A proline, set beside an aspartate in a short loop between two strands, was the most distinctive residue of the site on the actinomycete UPF0235 protein GOHSU_12_00540, the target of an antibody Fv. All structures and effects on binding came from computation rather than experiment.

Target sequence: MAAAPQQIAVTVKPNSKKGPLVQTGPDGALTVYVREPATEGKANKAVGVLLAEHFGVPKSAVVLVGGATSRLKRFRIR

Starting Fv: VH: EVQLVESGGGLVQPGGSLRLSCAASGFTSSSYAIHWVRQAPGKGLEWVAGIIVVLGLTYYADSVKGRFTISADTSKNTAYLQMNSLRAEDTAVYYCARRELYSPSREVYWGQGTLVTVSS VL: DIQMTQSPSSLSASVGDRVTITCRASQDVDLRLAWYQQKPGKAPKLLISWASILQSGVPSRFSGSGSGTDFTLTISSLQPEDFATYYCQQSSDYPITFGQGTKVEIK

The predicted pose of the binder on its target:
Amino acid sequence: MAAAPQQIAVTVKPNSKKGPLVQTGPDGALTVYVREPATEGKANKAVGVLLAEHFGVPKSAVVLVGGATSRLKRFRIR
Amino acid sequence: EVQLVESGGGLVQPGGSLRLSCAASGFTSSSYAIHWVRQAPGKGLEWVAGIIVVLGLTYYADSVKGRFTISADTSKNTAYLQMNSLRAEDTAVYYCARRELYSPSREVYWGQGTLVTVSS
Amino acid sequence: DIQMTQSPSSLSASVGDRVTITCRASQDVDLRLAWYQQKPGKAPKLLISWASILQSGVPSRFSGSGSGTDFTLTISSLQPEDFATYYCQQSSDYPITFGQGTKVEIK
């Protein structure tokens, strides 16, 4: 298991049949596929769960810190 | 100060082999990707291979699959491109590029390149 | 594979001109597009990441726009040091692909 970085950048693909999936892109950002819709923070919440699983940390350690309504989102991992 | 230095280029006959090195210094992150990008004389940029170092995942352009192997030795902060069965069309300046993984940083660091000439 | 097509392949311009270079992707690349500048004998230099994010140390006369398949690099007032070849690059999916380049020359 690789050490989790302090902040990470991800692109989120909501409403995706590929989900749940975390994929490392050529630009070094994660692409996170979730089945959940983008509305009411459902996709962001699902992304947090998947990132926690990916990095082997508790769900509470993964905090959205930027880009809540953006294609590019930033998370902090405590 | 961060630096990438390529080495190992030179003149080689078709069918021959070379190993390129990309030595990194001054970087503090252990989560990174290395890409090799080549440029034939007077031509554009062509991505050749990439490695996501911490995950060990490797990717290759179709033009080099089965002939080139990318690898990394994290204890030496060095990535390698083993080039076998070289062809004239592999003649190019080979650059290594380093990108930090998972970081909100969007920076990409490039070496200055090493020339590979494949000629009889 | 995602093919990147730049227009024009070359252009001539004078210092002070506004220059526009376009890049079209064969598939949706979202915002995962970069612009590079390259001068002869040098490694490429990253100017713009994620379609529009200006890299540190890059002059503000450079800007990028677009999303999906159509992207533009703009130089608002061309300077002598801007004569170079420019490449777009998608990083949405492997293989990483570049446009064929746009050479900007002195008129």

Numbering ran sequentially along each chain; residues marked HC (heavy chain) or LC (light chain) belonged to the antibody, and unmarked ones to the target. Initially, LC Ser91, LC Tyr94 and LC Ile96 surrounded Pro26, while HC Arg99 and LC Arg32 held Asp27. HC Tyr102 lay against a hydrophobic patch formed by Pro5, Ile8, Leu30 and Phe55.

## Mutant 1

Together, HC p.Tyr102Leu, HC p.Pro104Ile and LC p.Arg32Ser weakened the modelled interaction relative to the starting Fv. The mutant could not be placed reliably. HC Pro104 had been peripheral, so the likelier costs were the aromatic ring on the hydrophobic patch and the salt bridge from LC Arg32 to Asp27.

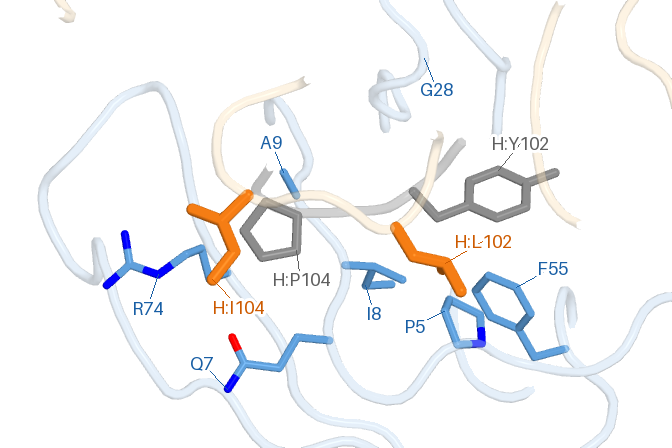
HC p.Tyr102Leu and HC p.Pro104Ile are overlaid on the earlier pose, with old side chains gray, new ones orange and target residues, including Pro5, Ile8 and Phe55, blue. Here and below, any dashes link polar atoms that lie close in one sampled model; a bond that most other predictions lack is treated as absent in the text.

## Mutant 2

The predicted effect of LC p.Leu31Met with LC p.Tyr94Phe was neutral, and the starting Fv remained the current lead. LC Leu31 had lacked a stable contact, and phenylalanine retained the ring that had rested on Pro26. The hydroxyl therefore seemed dispensable, although the new pose was uncertain.

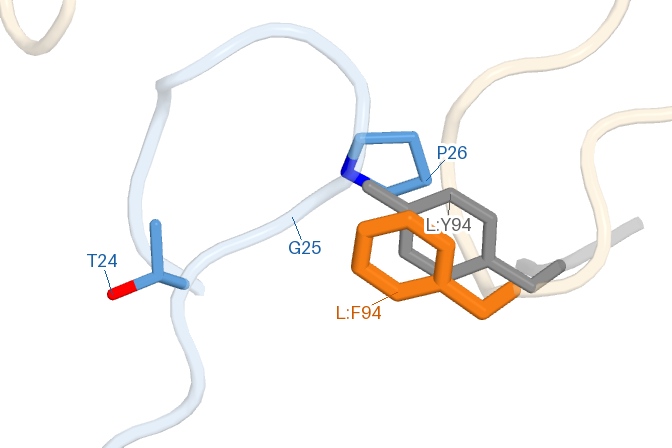
LC p.Tyr94Phe is shown beside target Thr24, Gly25 and Pro26.

## Mutant 3

A mutant carrying HC p.His35Trp and LC p.Trp50Phe scored below the current lead. No dependable structure emerged, but the bulky tryptophan may have disrupted the hydrogen bond from HC His35 to the Pro26 backbone, and the smaller phenylalanine may have covered Leu72 less well.

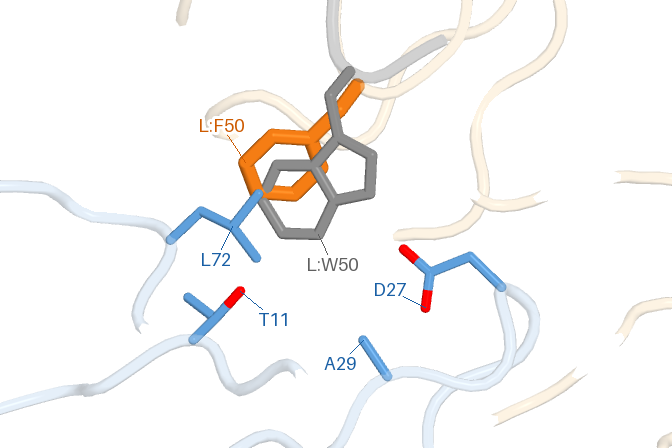
LC p.Trp50Phe is overlaid on the earlier pose near target Asp27 and Leu72.

## Mutant 4

Combining HC p.Tyr102Ser with HC p.Ser103Leu was predicted to be damaging. The new contacts were unresolved. Since HC Ser103 had made no lasting contact, the simplest inference was that a small, polar serine could not replace tyrosine on the hydrophobic patch.

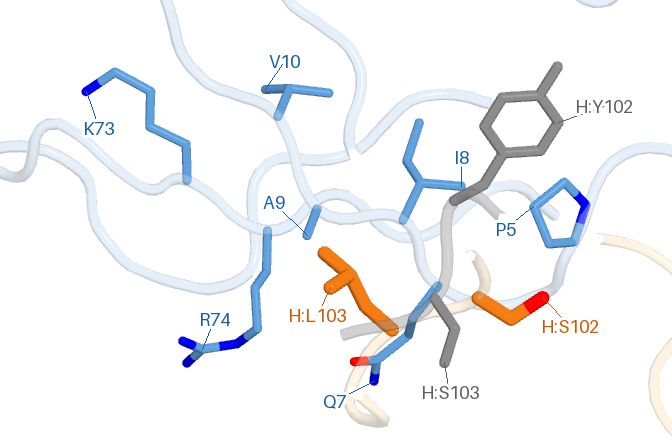
HC p.Tyr102Ser and HC p.Ser103Leu are superimposed on the earlier pose beside target Pro5, Ile8 and Ala9.

## Mutant 5

With HC p.Ser31Trp and LC p.Asp93Glu, the modelled interaction became stronger, and both replacements were carried forward. Whereas serine had only grazed Ala3, HC Trp31 hydrogen-bonded to its backbone and lay against Pro5 and Phe55. LC Glu93 stayed at the margin of Pro26, so the tryptophan probably contributed more. Hydrogen bonds from HC His35 and LC Arg32 to the target backbone were lost.

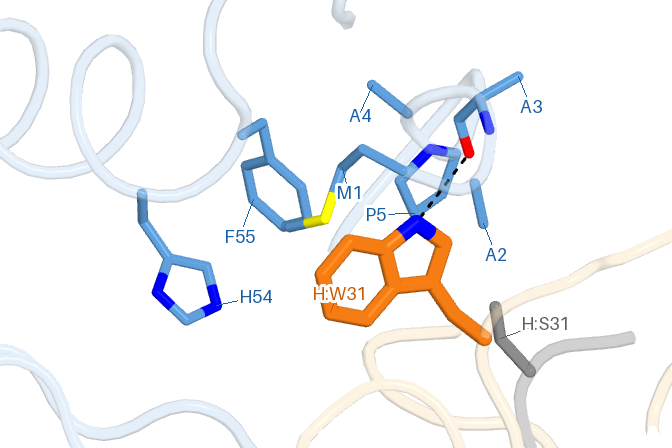
HC p.Ser31Trp is shown with target Ala3, Pro5 and Phe55.

## Mutant 6

HC p.Trp31Ser, HC p.Ser103Pro and LC p.Asp30Tyr had a negative predicted effect. The reversion removed the newly acquired tryptophan, tyrosine could not preserve the salt bridge from LC Asp30 to Arg71, and proline may have constrained the backbone next to HC Tyr102. These possible costs could not be separated, and the pose was unreliable.

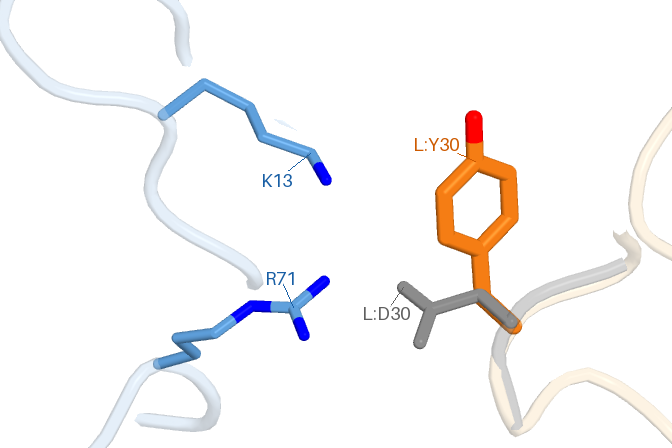
LC p.Asp30Tyr is overlaid on the earlier pose near target Lys13 and Arg71.

## Mutant 7

The combination of HC p.Tyr102Trp, HC p.Arg106Phe and LC p.Arg32Thr scored far below the current lead. Its geometry remained uncertain. HC Tyr102 had supplemented its packing with hydrogen bonds to Thr24 and His54, which a larger ring without a hydroxyl might not reproduce. Threonine also lacked the charge to pair with Asp27, whereas HC Arg106 had no steady contact to lose.

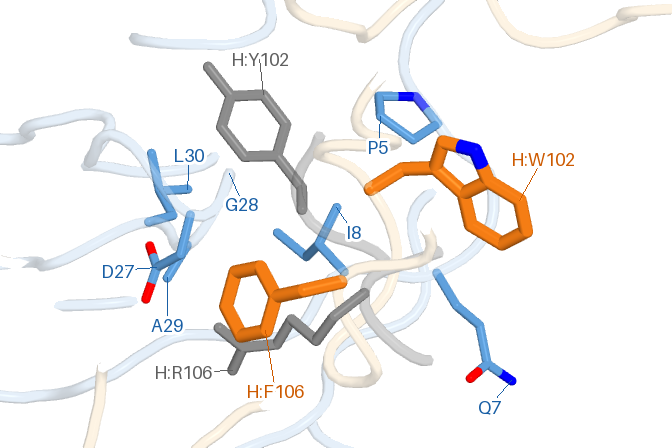
HC p.Tyr102Trp and HC p.Arg106Phe are placed on the earlier pose with target Ile8, Asp27 and Leu30.

## Mutant 8

HC p.Val54Pro, LC p.Ser92Phe and LC p.Tyr94Phe were jointly predicted to be advantageous, and this mutant became the current lead. HC Pro54 settled against Ala2, which valine had scarcely reached, and HC His35 regained its bond to the Pro26 backbone. LC Phe94 maintained the packing on Pro26, while LC Phe92 merely brushed it. A closer fit of the rigid proline to the target's N terminus may have helped.

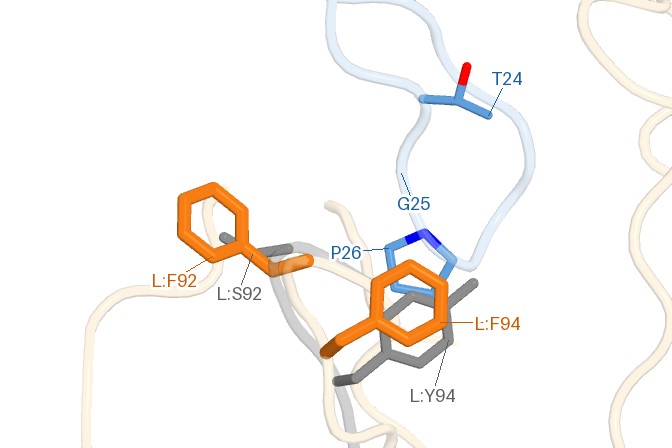
LC p.Tyr94Phe and LC p.Ser92Phe are shown with target Thr24, Gly25 and Pro26.

## Mutant 9

After HC p.Arg99Lys and LC p.Phe94Ile, the Fv was far less likely to bind, by the model. No trustworthy pose was obtained. Lysine kept the charge but lacked arginine's flat guanidinium group, perhaps compromising the packing and backbone hydrogen bond at Asp27. Isoleucine, in turn, offered Pro26 no aromatic face.

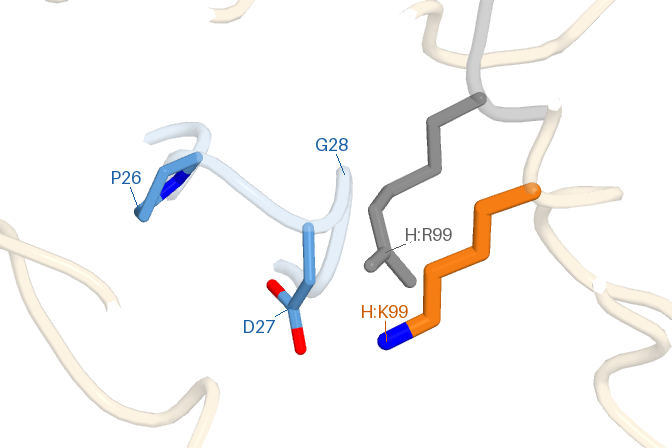
HC p.Arg99Lys is shown beside target Pro26, Asp27 and Gly28.

## Mutant 10

Pairing HC p.Ser30Thr with LC p.Phe92Asp made the modelled interaction much weaker. HC Ser30 had rested on Ala2, and LC Phe92 had hardly touched the target, so the old contacts did not explain so large a loss. An added carboxylate near Asp27 may have been unfavorable, but the structure was too uncertain to tell.

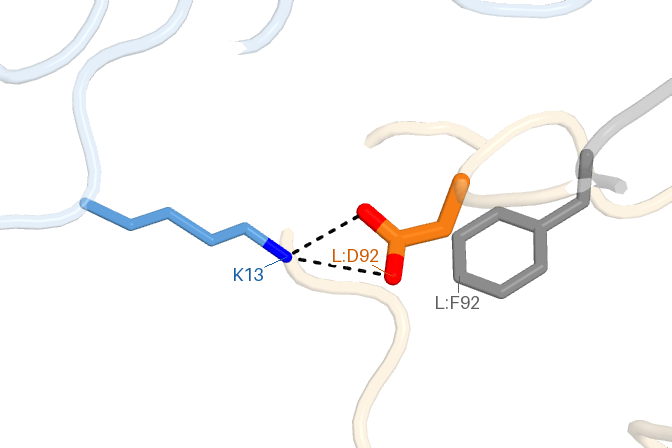
LC p.Phe92Asp is shown with target Lys13.

## Mutant 11

The predicted effect of HC p.Trp31Asn with LC p.Glu93Gln was positive, and both were retained. Asparagine gave up tryptophan's broad packing but kept the hydrogen bond to the Ala3 backbone, suggesting that this bond mattered more than bulk. LC Gln93 remained marginal, although removing a negative charge near the Asp27 loop may have helped. Elsewhere, LC Asp30 recovered salt bridges to Lys13 and Arg71.

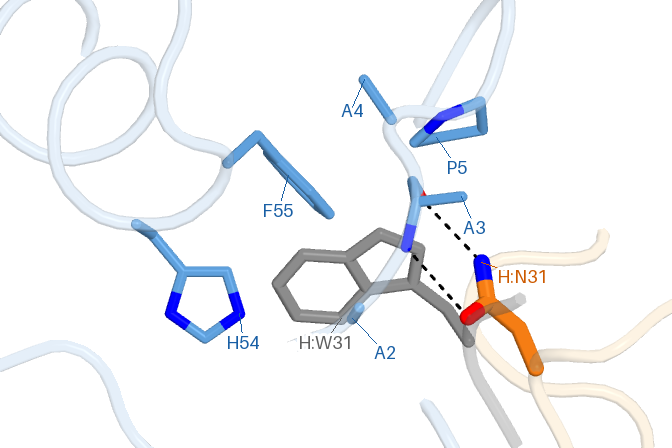
HC p.Trp31Asn is shown among target Ala2, Ala3, Pro5, His54 and Phe55.

## Mutant 12

Adding HC p.Ser105Thr, LC p.Asp30Tyr and LC p.Ile96Val gave a mutant that scored above the current lead and replaced it. LC Tyr30 exchanged the salt bridges for packing against Thr11 and Lys13 and a hydrogen bond to the lysine. LC Val96 still met Pro26, HC Thr105 made no persistent contact, and LC Ser91 gained a main-chain hydrogen bond with Asp27. The same tyrosine had appeared in mutant 6, whose decline may therefore have come from the accompanying replacements.

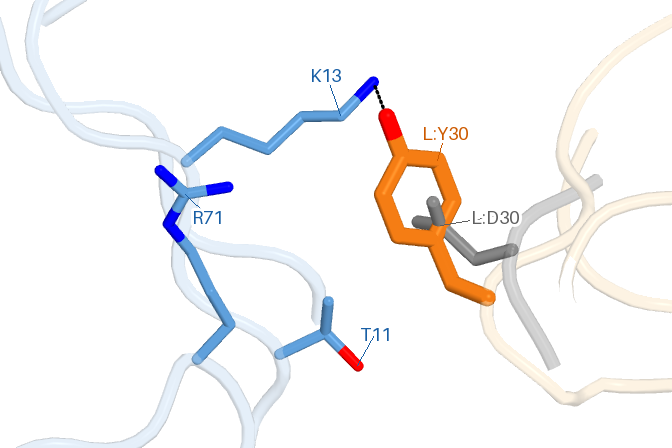
LC p.Asp30Tyr is shown with target Thr11, Lys13 and Arg71.

## Mutant 13

HC p.Thr58Ile together with LC p.Phe92Ser was predicted to be damaging. In the current lead, LC Phe92 had come to rest on Thr31, a contact that serine lost. Neither residue at HC position 58 engaged the target, making the missing ring the more plausible cause.

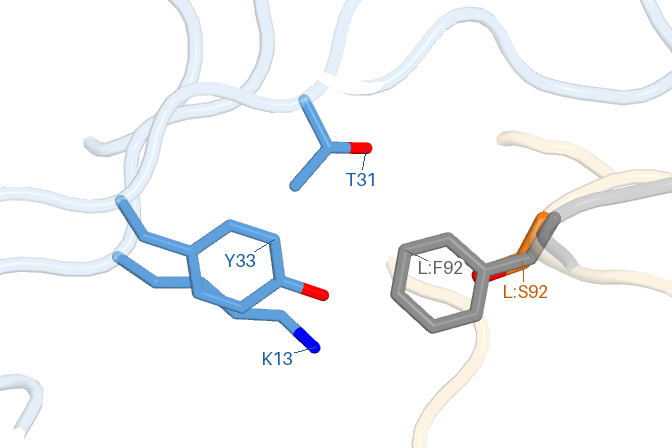
LC p.Phe92Ser is shown near target Lys13, Thr31 and Tyr33.

## Mutant 14

With HC p.Leu101Phe and LC p.Ser91Glu, the modelled interaction grew weaker. HC Phe101 added packing on Asp27 and Gly28, but LC Glu91 brought a negative charge close to Asp27 and lost the main-chain bond to it. Repulsion, along with lost hydrogen bonds to Ala3 and Gly28, probably outweighed the new packing.

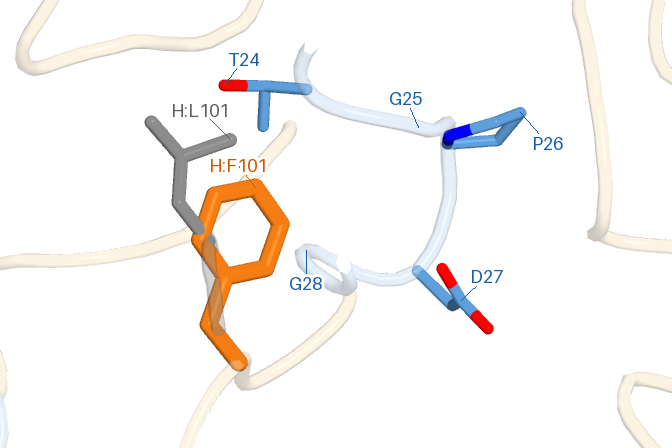
HC p.Leu101Phe is shown beside target Pro26, Asp27 and Gly28.

## Mutant 15

HC p.Arg99Ser, LC p.Phe92His and LC p.Val96Ile had a strongly negative predicted effect. HC Ser99 no longer reached Asp27, and LC His92 traded packing on Thr31 for a hydrogen bond to Lys13, which lost its bond to LC Tyr30. LC Ile96 preserved the Pro26 contact. As in mutant 9, removal of the arginine was a likely contributor, though it was never tested alone.

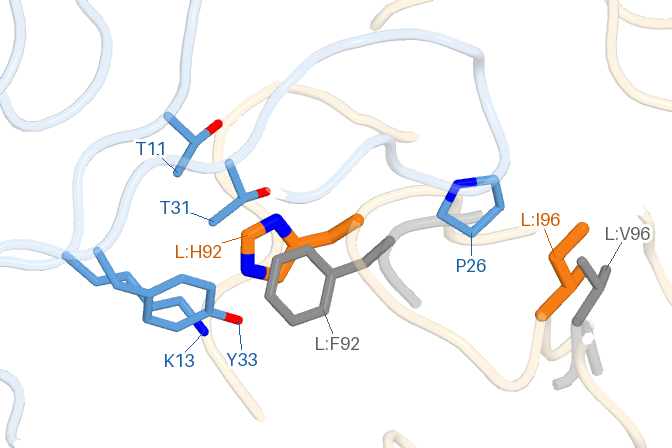
LC p.Phe92His and LC p.Val96Ile are shown with target Lys13, Pro26 and Thr31.

## Mutant 16

The reversions HC p.Asn31Ser, LC p.Phe92Ser and LC p.Phe94Tyr left the Fv less likely to bind, by the model. HC Ser31 lost hold of Ala2 and Ala3, and LC Ser92 only skimmed Thr31. Because LC Tyr94 still covered Gly25 and Pro26, the serines probably explained the decline, which new packing by HC Pro104 did not offset.

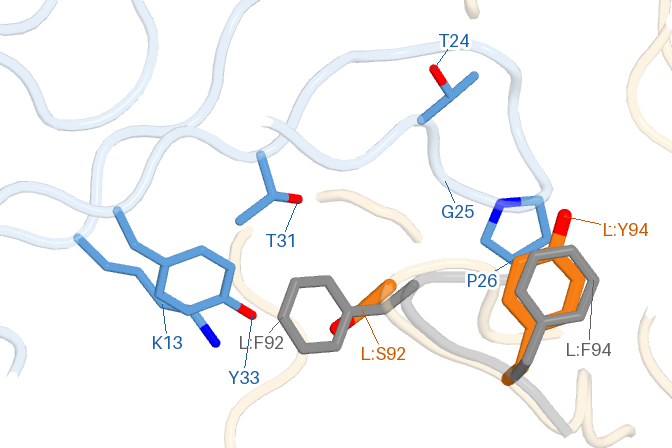
LC p.Phe94Tyr and LC p.Phe92Ser are shown with target Gly25, Pro26 and Thr31.

## The final design and the site's preferences

Mutant 12 was the best design overall and scored far above the starting Fv, with moderate confidence in its predicted interface. It had acquired Asn31, Pro54 and Thr105 in the HC, and Tyr30, Phe92, Gln93, Phe94 and Val96 in the LC.

Final Fv: VH: EVQLVESGGGLVQPGGSLRLSCAASGFTSSNYAIHWVRQAPGKGLEWVAGIIVPLGLTYYADSVKGRFTISADTSKNTAYLQMNSLRAEDTAVYYCARRELYSPTREVYWGQGTLVTVSS VL: DIQMTQSPSSLSASVGDRVTITCRASQDVYLRLAWYQQKPGKAPKLLISWASILQSGVPSRFSGSGSGTDFTLTISSLQPEDFATYYCQQSFQFPVTFGQGTKVEIK

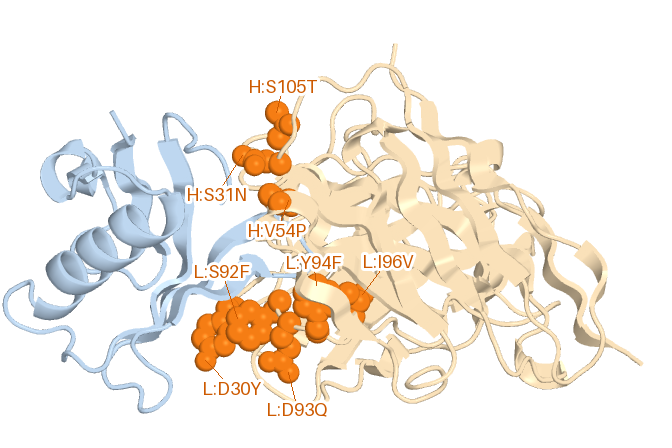
The final complex is shown with the target pale blue, the antibody pale orange and side chains that differ from the start as orange spheres.

Because replacements always came in groups, preferences at single positions remained inferences. The predictions favored enclosing Pro26 with an aromatic ring at LC 94, an aliphatic side chain at LC 96 and a hydrogen bond from HC His35. Asp27 was best served by arginines at HC 99 and LC 32 and a small, neutral residue at LC 91, and the hydrophobic patch by tyrosine at HC 102.

Around this core, the predictions favored a hydrogen-bonding partner for the Ala3 backbone at HC 31, proline against Ala2 at HC 54, tyrosine against Lys13 at LC 30 and phenylalanine against Thr31 at LC 92. They argued against acidic residues at LC 91 or LC 92, and against exchanging HC Tyr102 or either arginine, even for tryptophan at HC 102 or lysine at HC 99.